# Fitting a nanobody to a colicin D immunity domain protein

The target was a Staphylococcaceae protein containing a colicin D immunity protein domain. Its binding site was a largely helical surface with exposed aromatic side chains among polar and charged ones, many of them acidic. All structures and binding outcomes described here were computed rather than measured.

Target sequence: MEDKEMLMMIIKDYIEKKITTEIFQRYYFSIYNFYIDYDELNEFDYENFKKVSELVDFYDDNDEVEYPHFNNRKYFDEKIHEIYNNLLY

Starting nanobody: QVQLAESGGGLVQAGGSLRLSCAASGRTSDLGAMGWFRQAPGKERDFVAGISVSGRIIYYADSVKGRFTITRDNYKNTLYLQMDSLKPEDTAVYYCKGLVEDYSTNSAYSVWGQGTLVTVSS

In silico complex, binder last:
Amino acid sequence: MEDKEMLMMIIKDYIEKKITTEIFQRYYFSIYNFYIDYDELNEFDYENFKKVSELVDFYDDNDEVEYPHFNNRKYFDEKIHEIYNNLLY
Amino acid sequence: QVQLAESGGGLVQAGGSLRLSCAASGRTSDLGAMGWFRQAPGKERDFVAGISVSGRIIYYADSVKGRFTITRDNYKNTLYLQMDSLKPEDTAVYYCKGLVEDYSTNSAYSVWGQGTLVTVSS
């Protein structure tokens, strides 16, 4: 399975609620950081996968007290959907 | 360029402890997530533990969970692996790995250290 397809599958599974947020963060973190051959990704795909990696690293369900106006879950989900749509084209 | 150098390996009896270090040098501002891998004789290099650049995500292989602790000090640019309750099956060459993300070229590549040998005697 190509590296792009593997990352896309993980994101799609999260969007479709087949995996929890915690499982999504752990799988994405592992694959993106340790199991990708970056020579296989074009610049556009890398840029979008990197944005997901940053969201995954930053997101914490327990930070709602520190970021009450941010609505961490809604923002996280909206950005993941946006990036996924970018990668389809 | 980023270079990684492991240290802290050695011979230890089962039940003992070791602390591995991985010092990063060079353009360390480009260094992202880091991890430890190990390779036993005749086996593939296996994941041991990983830590995100922020330190918020930490992940362990099932075989080491509860016995090993990964930490990083971004001020010293050093990754650590505290290994407790060591078993003979932990015997391996331990490698440090980092993801380097070069913002100027919008690209990434992995860097590996040269490894440090850990031998756990029964």

Numbering runs sequentially along each chain and follows no antibody scheme. In the starting model, the binder's CDR2 loop lay along target Arg26, Phe29 and Asp57, its CDR1 met target Phe29 and Asn33, and its framework covered target Phe34. CDR3 reached across target Tyr32, Tyr38 and Tyr46. Every edit was made in the binder, and each mutant was built from and compared with the running best.

## CDR2 at the target's Arg26

Tyr59Gln increased predicted affinity. The CDR2 tyrosine had rested against target Arg26, and glutamine kept that contact while adding a hydrogen bond to the arginine's backbone. Its flexible amide probably reached a partner that the rigid ring could not. Binder Glu101 also gained contact with target Tyr32, and this mutant became the running best.

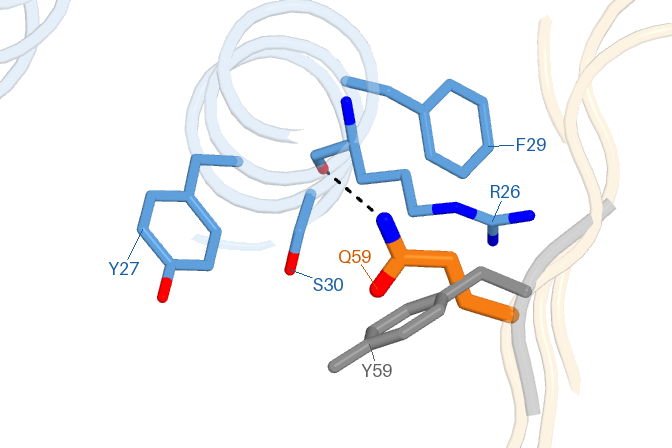
Tyr59Gln beside target Arg26 and Phe29, with the old side chain gray, the new one orange and target residues blue. Dashes in these pictures mark polar contacts in a single prediction; some don't hold up in repeat predictions, and the text doesn't count them.

## CDR3 and the tyrosine cluster

With Val53Ser+Leu99Tyr, predicted affinity decreased sharply. In CDR2, Val53 had only grazed target Asp57, whereas Leu99 in CDR3 had nestled against target Tyr32, Asn33 and Tyr38. The mutant yielded no reliable model of the complex, so neither edit could be singled out.

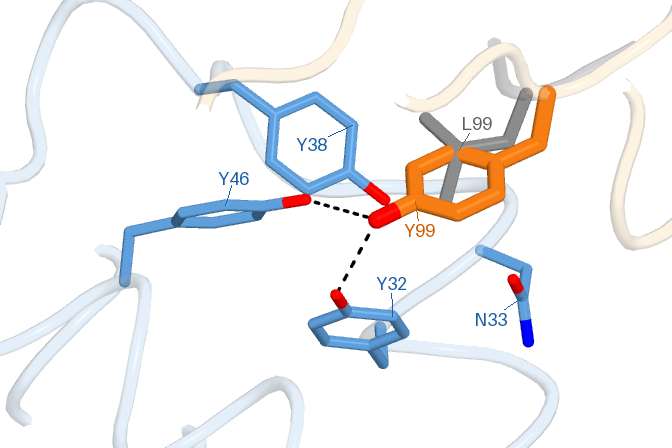
Leu99Tyr among target Tyr32, Asn33, Tyr38 and Tyr46.

Val53Tyr+Ala108Glu caused a large decrease in predicted affinity. The methyl group of Ala108 had lain against target Tyr38 and Tyr46, and the mutant's placement was uncertain. A carboxylate may have suited those rings poorly, although the added bulk at binder position 53 could also have contributed.

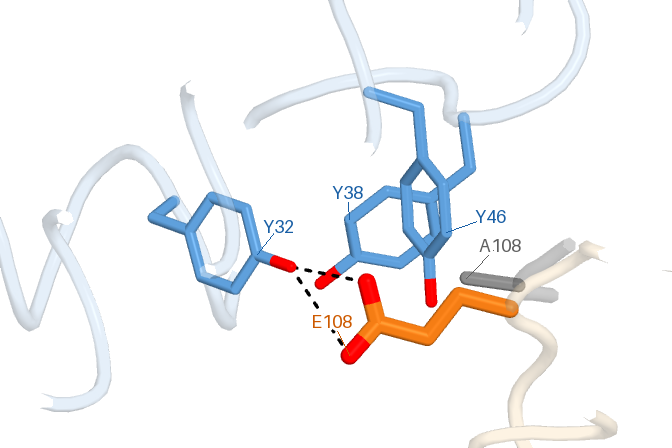
Ala108Glu near target Tyr32, Tyr38 and Tyr46.

Predicted affinity decreased steeply for Leu99Gly+Tyr103Arg. Glycine gave up the leucine's packing, and arginine put a positive charge near target Lys50, which Tyr103 had touched and hydrogen-bonded. Binder Gln59 and Lys97 also lost their bonds to the target backbone. New CDR2 hydrogen bonds to target Asp57 and Phe58 apparently could not offset the lost packing and likely repulsion.

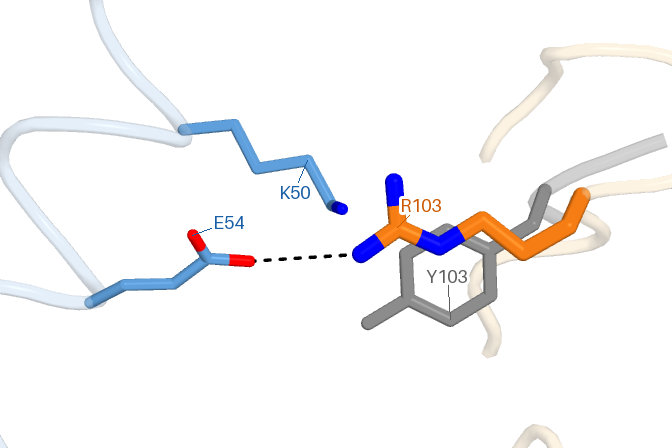
Tyr103Arg near target Lys50 and Glu54.

## CDR1 against Phe29 and Asn33

Ala33Tyr alone was enough to decrease predicted affinity greatly. The CDR1 alanine had fitted against target Phe29 and Asn33, and the tyrosine version could not be placed with confidence. The likeliest reading was that this spot lacked room for a ring.

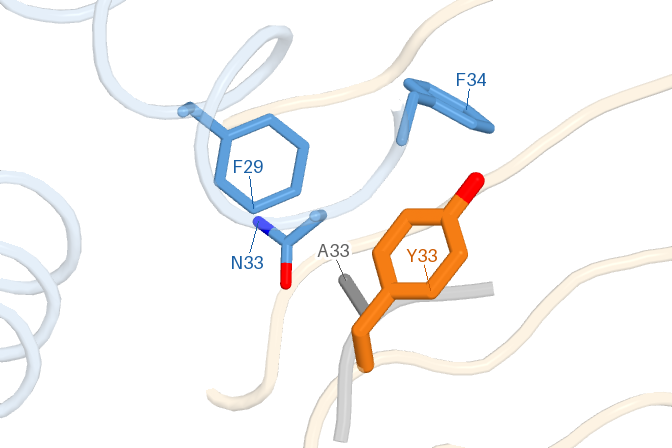
Ala33Tyr beside target Phe29, Asn33 and Phe34.

For Ala33Glu+Ser107Asn, the decrease in predicted affinity was also large, and no dependable binding arrangement emerged. Ser107 in CDR3 had merely brushed target Tyr46. A long, charged side chain in place of Ala33 seemed the stronger suspect, given the tyrosine result, but the edits were not separated.

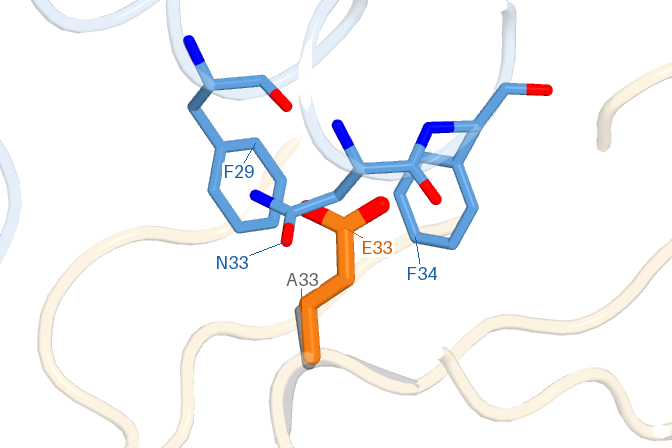
Ala33Glu, laid onto the earlier design's pose, near target Phe29, Asn33 and Phe34.

## The CDR2 and CDR3 sides of the site

Ser107Arg left predicted affinity essentially unchanged. Like serine, arginine made only glancing contact with target Tyr46, suggesting that the side chain had room but no useful partner. The edit was not kept.

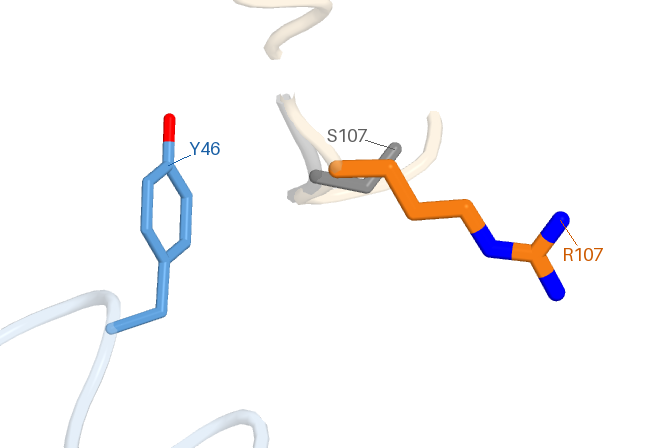
Ser107Arg beside target Tyr46.

Ser52Leu+Ser107Pro decreased predicted affinity by a wide margin and left the binding mode unresolved. Ser52 in CDR2 had touched target Phe29 and hydrogen-bonded to target Asp57. Leucine is larger and has no hydroxyl for that bond, while proline could have distorted CDR3 near target Tyr46.

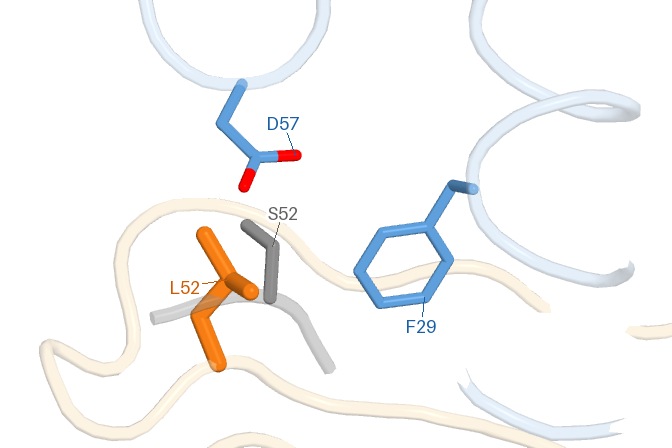
Ser52Leu between target Phe29 and Asp57.

Under Ser52Lys+Ile57Tyr, predicted affinity decreased markedly. Lysine formed a salt bridge with target Asp57 and a hydrogen bond to target Asn33. Tyrosine kept the isoleucine's contact with target Phe29 but met Gln25 instead of Val56. Meanwhile, binder Ser54 lost its hydrogen bonding to Asp57, binder Ala33 left Phe29, and binder Lys65 approached the like-charged target Arg26. The larger side chains seemed to have displaced the loop, costing more than the salt bridge supplied.

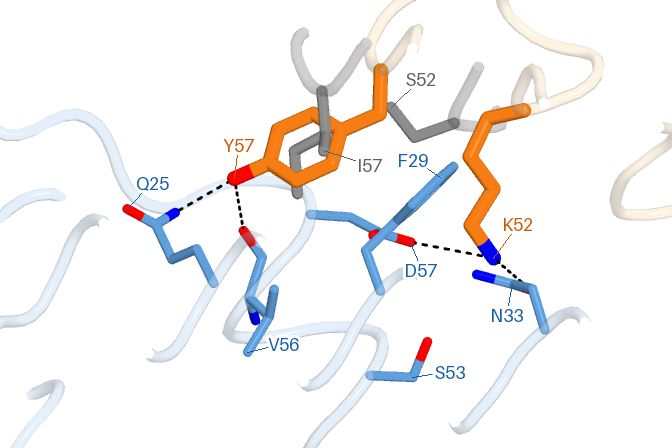
Ser52Lys+Ile57Tyr near target Gln25, Phe29, Asn33, Val56 and Asp57.

Leu99Tyr by itself produced a large decrease in predicted affinity. The leucine's packing against target Tyr32, Asn33 and Tyr38 gave way to an uncertain model. In this background, therefore, the tyrosine was sufficient for a loss without the Val53Ser edit that had accompanied it earlier.

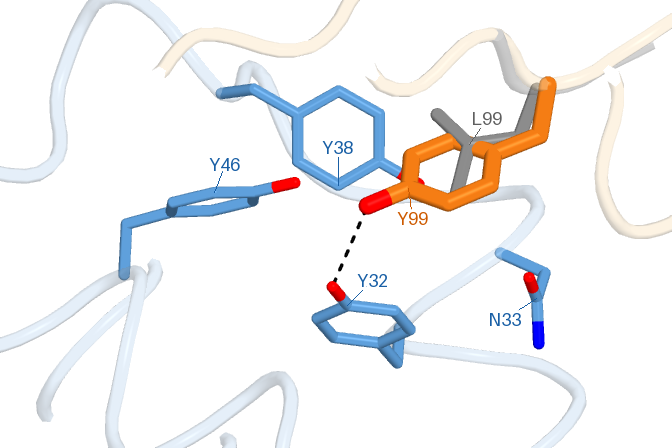
Leu99Tyr near target Tyr32, Asn33, Tyr38 and Tyr46.

Predicted affinity decreased heavily with Val53Lys+Ala108Ile. Lysine stayed at the fringe of target Asp57 without forming a salt bridge, and isoleucine still lay against target Tyr38 and Tyr46. Elsewhere, binder Ala33 lost target Phe29, and binder Gln59 and Lys97 lost their bonds to the target backbone. The branched isoleucine may have wedged the surfaces apart, though it was not tested alone.

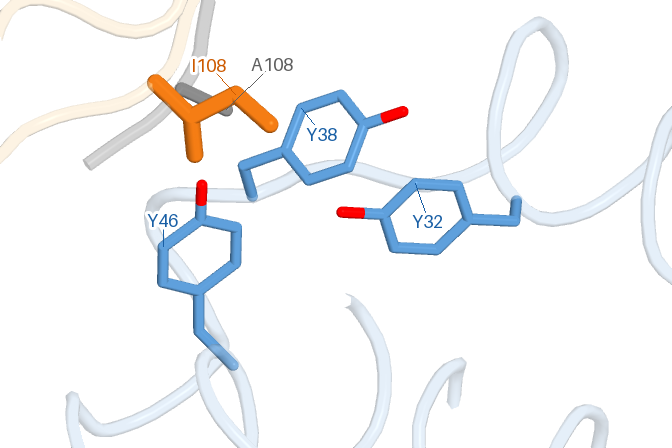
Ala108Ile beside target Tyr32, Tyr38 and Tyr46.

Leu99Tyr+Thr105Arg increased predicted affinity. Tyr99 now packed against target Tyr32 and Tyr38 and hydrogen-bonded to target Tyr32 and Tyr46. Where Thr105 had made no stable contact, arginine formed a salt bridge with target Asp39. The backbone of binder Ser107 gained a hydrogen bond to Tyr46, while binder Glu101 released Tyr32 and binder Tyr103 lost its hydrogen bond to target Lys50.

Since Leu99Tyr alone had been so costly, the salt bridge plausibly held CDR3 in a position that accommodated the ring. Thr105Arg was never tested alone, so the gain belonged to the pair, and both edits entered the running best.

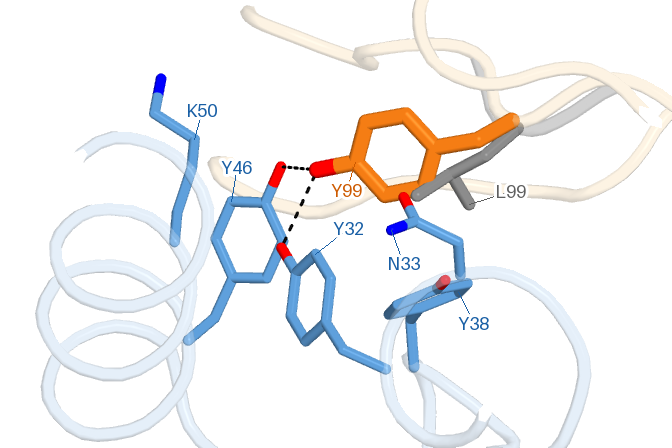
Leu99Tyr amid target Tyr32, Asn33, Tyr38, Tyr46 and Lys50.

Ser52Leu+Ser107Tyr brought a steep decrease in predicted affinity, with no trustworthy model. Leucine again removed the hydroxyl that bonded to target Asp57. Ser107 now bonded to target Tyr46 through its backbone, which tyrosine could in principle also do. Suspicion thus leaned toward position 52, without proof.

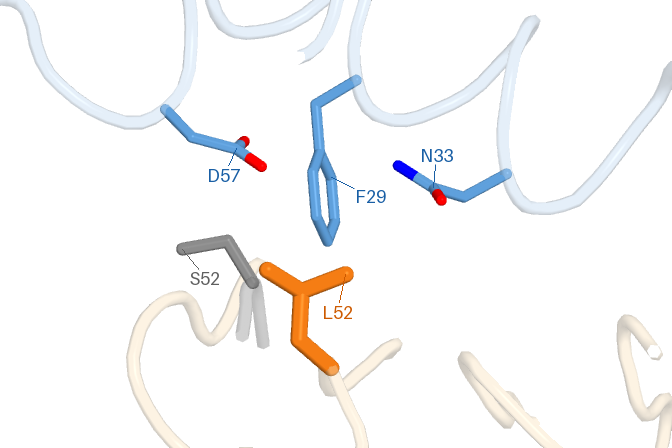
Ser52Leu near target Phe29, Asn33 and Asp57.

With Ile57Phe+Ala108Val, predicted affinity decreased greatly and the complex was poorly defined. Ile57 had fitted against target Gln25, Phe29 and Val56, and Ala108 against target Tyr38 and Tyr46. Both edits preserved hydrophobic character but added volume, suggesting that shape mattered at one or both positions.

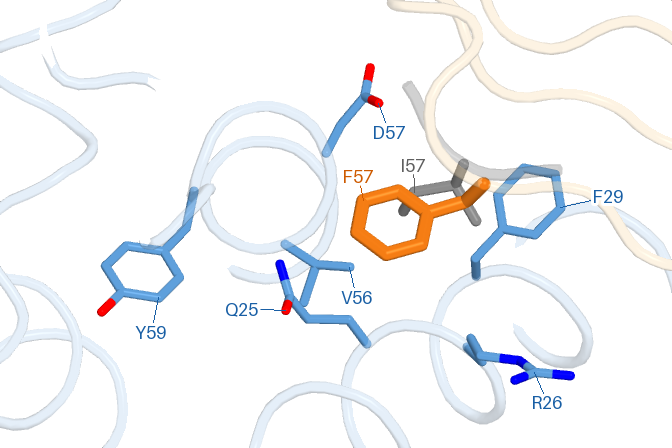
Ile57Phe near target Gln25, Arg26, Phe29, Val56 and Asp57.

## Around the edges of the main contacts

Met34Glu+Val53Ser increased predicted affinity. Before and after, binder position 34 in CDR1 scarcely reached target Phe34, and position 53 scarcely reached target Asp57. The only contact change was that binder Ala33 lost target Phe29, which did not explain the gain. Both edits were carried forward.

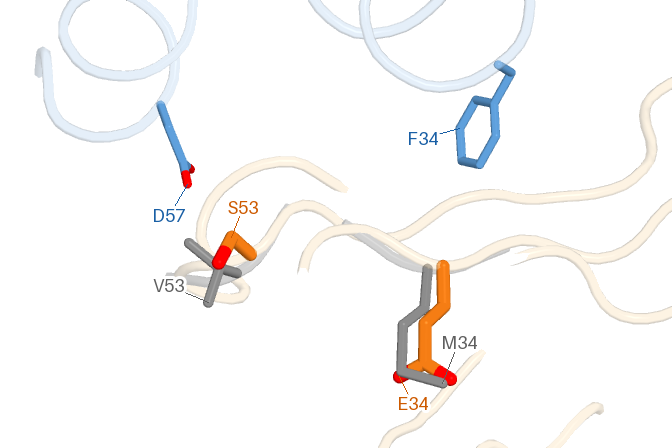
Met34Glu+Val53Ser near target Phe34 and Asp57.

A large decrease in predicted affinity followed Ile51Leu+Asn106Arg. Ile51 in CDR2 had been marginal to target Phe29, while Asn106 in CDR3 had rested on target Glu43. Arginine might seem suited to that acidic neighborhood, but no confident model emerged to show a salt bridge or to reveal which edit was responsible.

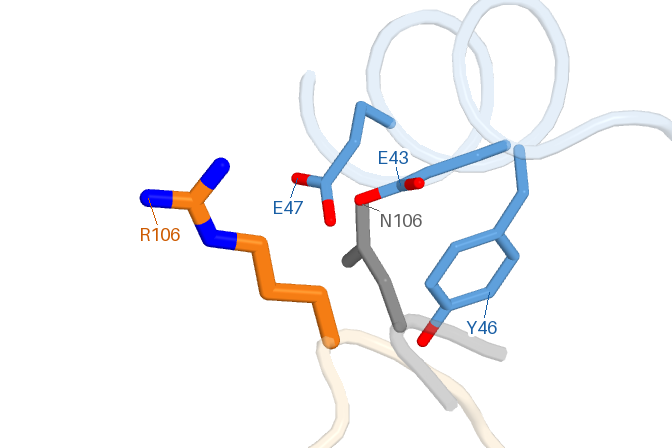
Asn106Arg near target Glu43, Tyr46 and Glu47.

Predicted affinity held roughly steady with Gly50Asn+Tyr103Thr. Asparagine packed against target Phe29 and Phe34, which the CDR2 glycine had hardly reached, and threonine gave up a faint contact with target Lys50. Binder Ala33 gained both phenylalanines and binder Ile58 made a backbone hydrogen bond to target Arg26, but framework Phe47 lost target Phe34. Gains and losses apparently balanced, and the running best stayed.

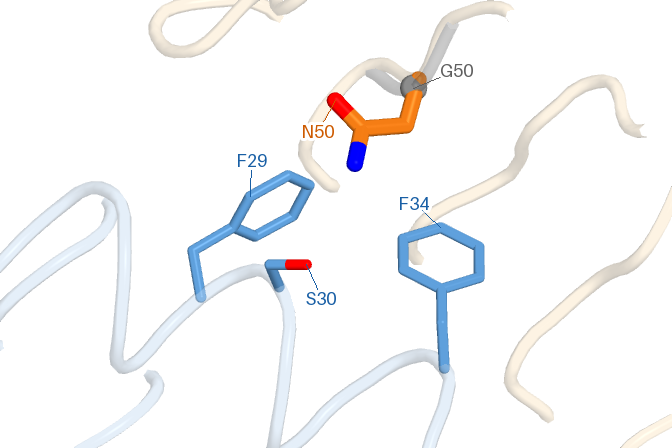
Gly50Asn beside target Phe29, Ser30 and Phe34.

Ser53Asp+Ser110Thr made no appreciable difference to predicted affinity. Asp53 gained a backbone hydrogen bond to target Asp57 but brought like charges together, effects that may have canceled. Thr110 in CDR3 only skimmed target Asn33 and Tyr38. Neither edit was retained.

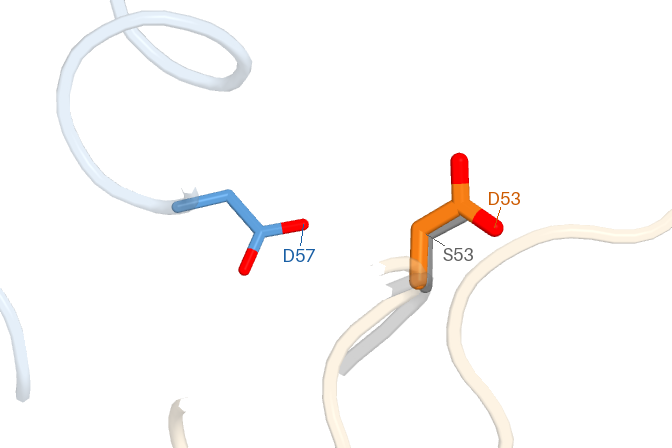
Ser53Asp beside target Asp57.

Ser52Lys+Ile57Tyr, applied to the updated running best, again decreased predicted affinity sharply, this time without a reliable model. It replaced the serine bonded to target Asp57 and the isoleucine seated on target Phe29 and Val56. The repeat supported the inference that this part of CDR2 had little spare room.

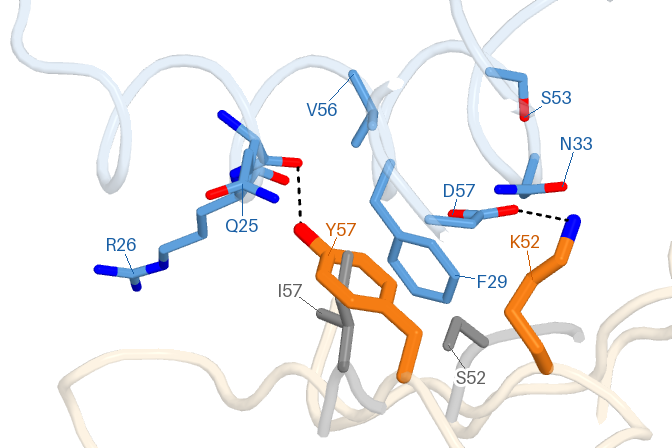
Ser52Lys+Ile57Tyr near target Gln25, Arg26, Phe29, Asn33, Val56 and Asp57.

## The assembled interface

The best design overall carried Met34Glu+Val53Ser+Tyr59Gln+Leu99Tyr+Thr105Arg. Its interface was modeled with confidence, and its predicted affinity showed a large increase over the starting nanobody.

Final nanobody: QVQLAESGGGLVQAGGSLRLSCAASGRTSDLGAEGWFRQAPGKERDFVAGISSSGRIIQYADSVKGRFTITRDNYKNTLYLQMDSLKPEDTAVYYCKGYVEDYSRNSAYSVWGQGTLVTVSS

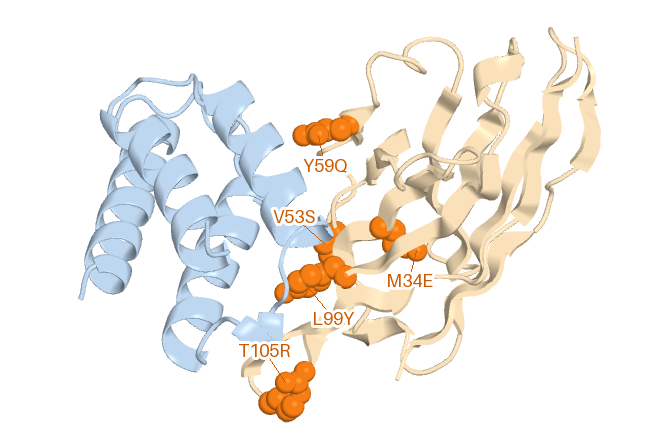
The whole final complex, with the target pale blue, the binder pale orange and side chains that differ from the start as orange spheres.

## What this target wants from a binder

On the CDR2 side, the predictions favored a compact, polar fit. Binder Ser52 and Ser54 hydrogen-bonded to target Asp57, the aliphatic Ile57 covered target Phe29 and Val56, and Gln59 offered an amide to the backbone of target Arg26. In the middle, the small binder Ala33 met target Asn33. Target Phe34 was covered by framework Phe37 and Phe47, with its backbone bonded to binder Lys97.

On the CDR3 side, the predictions favored tyrosine at binder position 99, among target Tyr32, Tyr38 and Tyr46, but only together with Arg105, which paired with target Asp39. Binder Ala108 fitted against the tyrosine cluster, and binder Glu101 complemented target Lys50. The pairing of binder Glu34 and Ser53 was also favored, for no evident structural reason.

The predictions disfavored larger side chains at binder positions 33, 52, 57 and 108, although only Ala33Tyr was tested in isolation. Stripping the side chain from position 99 while placing a positive charge beside target Lys50 also fared poorly. Overall, they favored new polar contacts that left the existing close packing largely in place.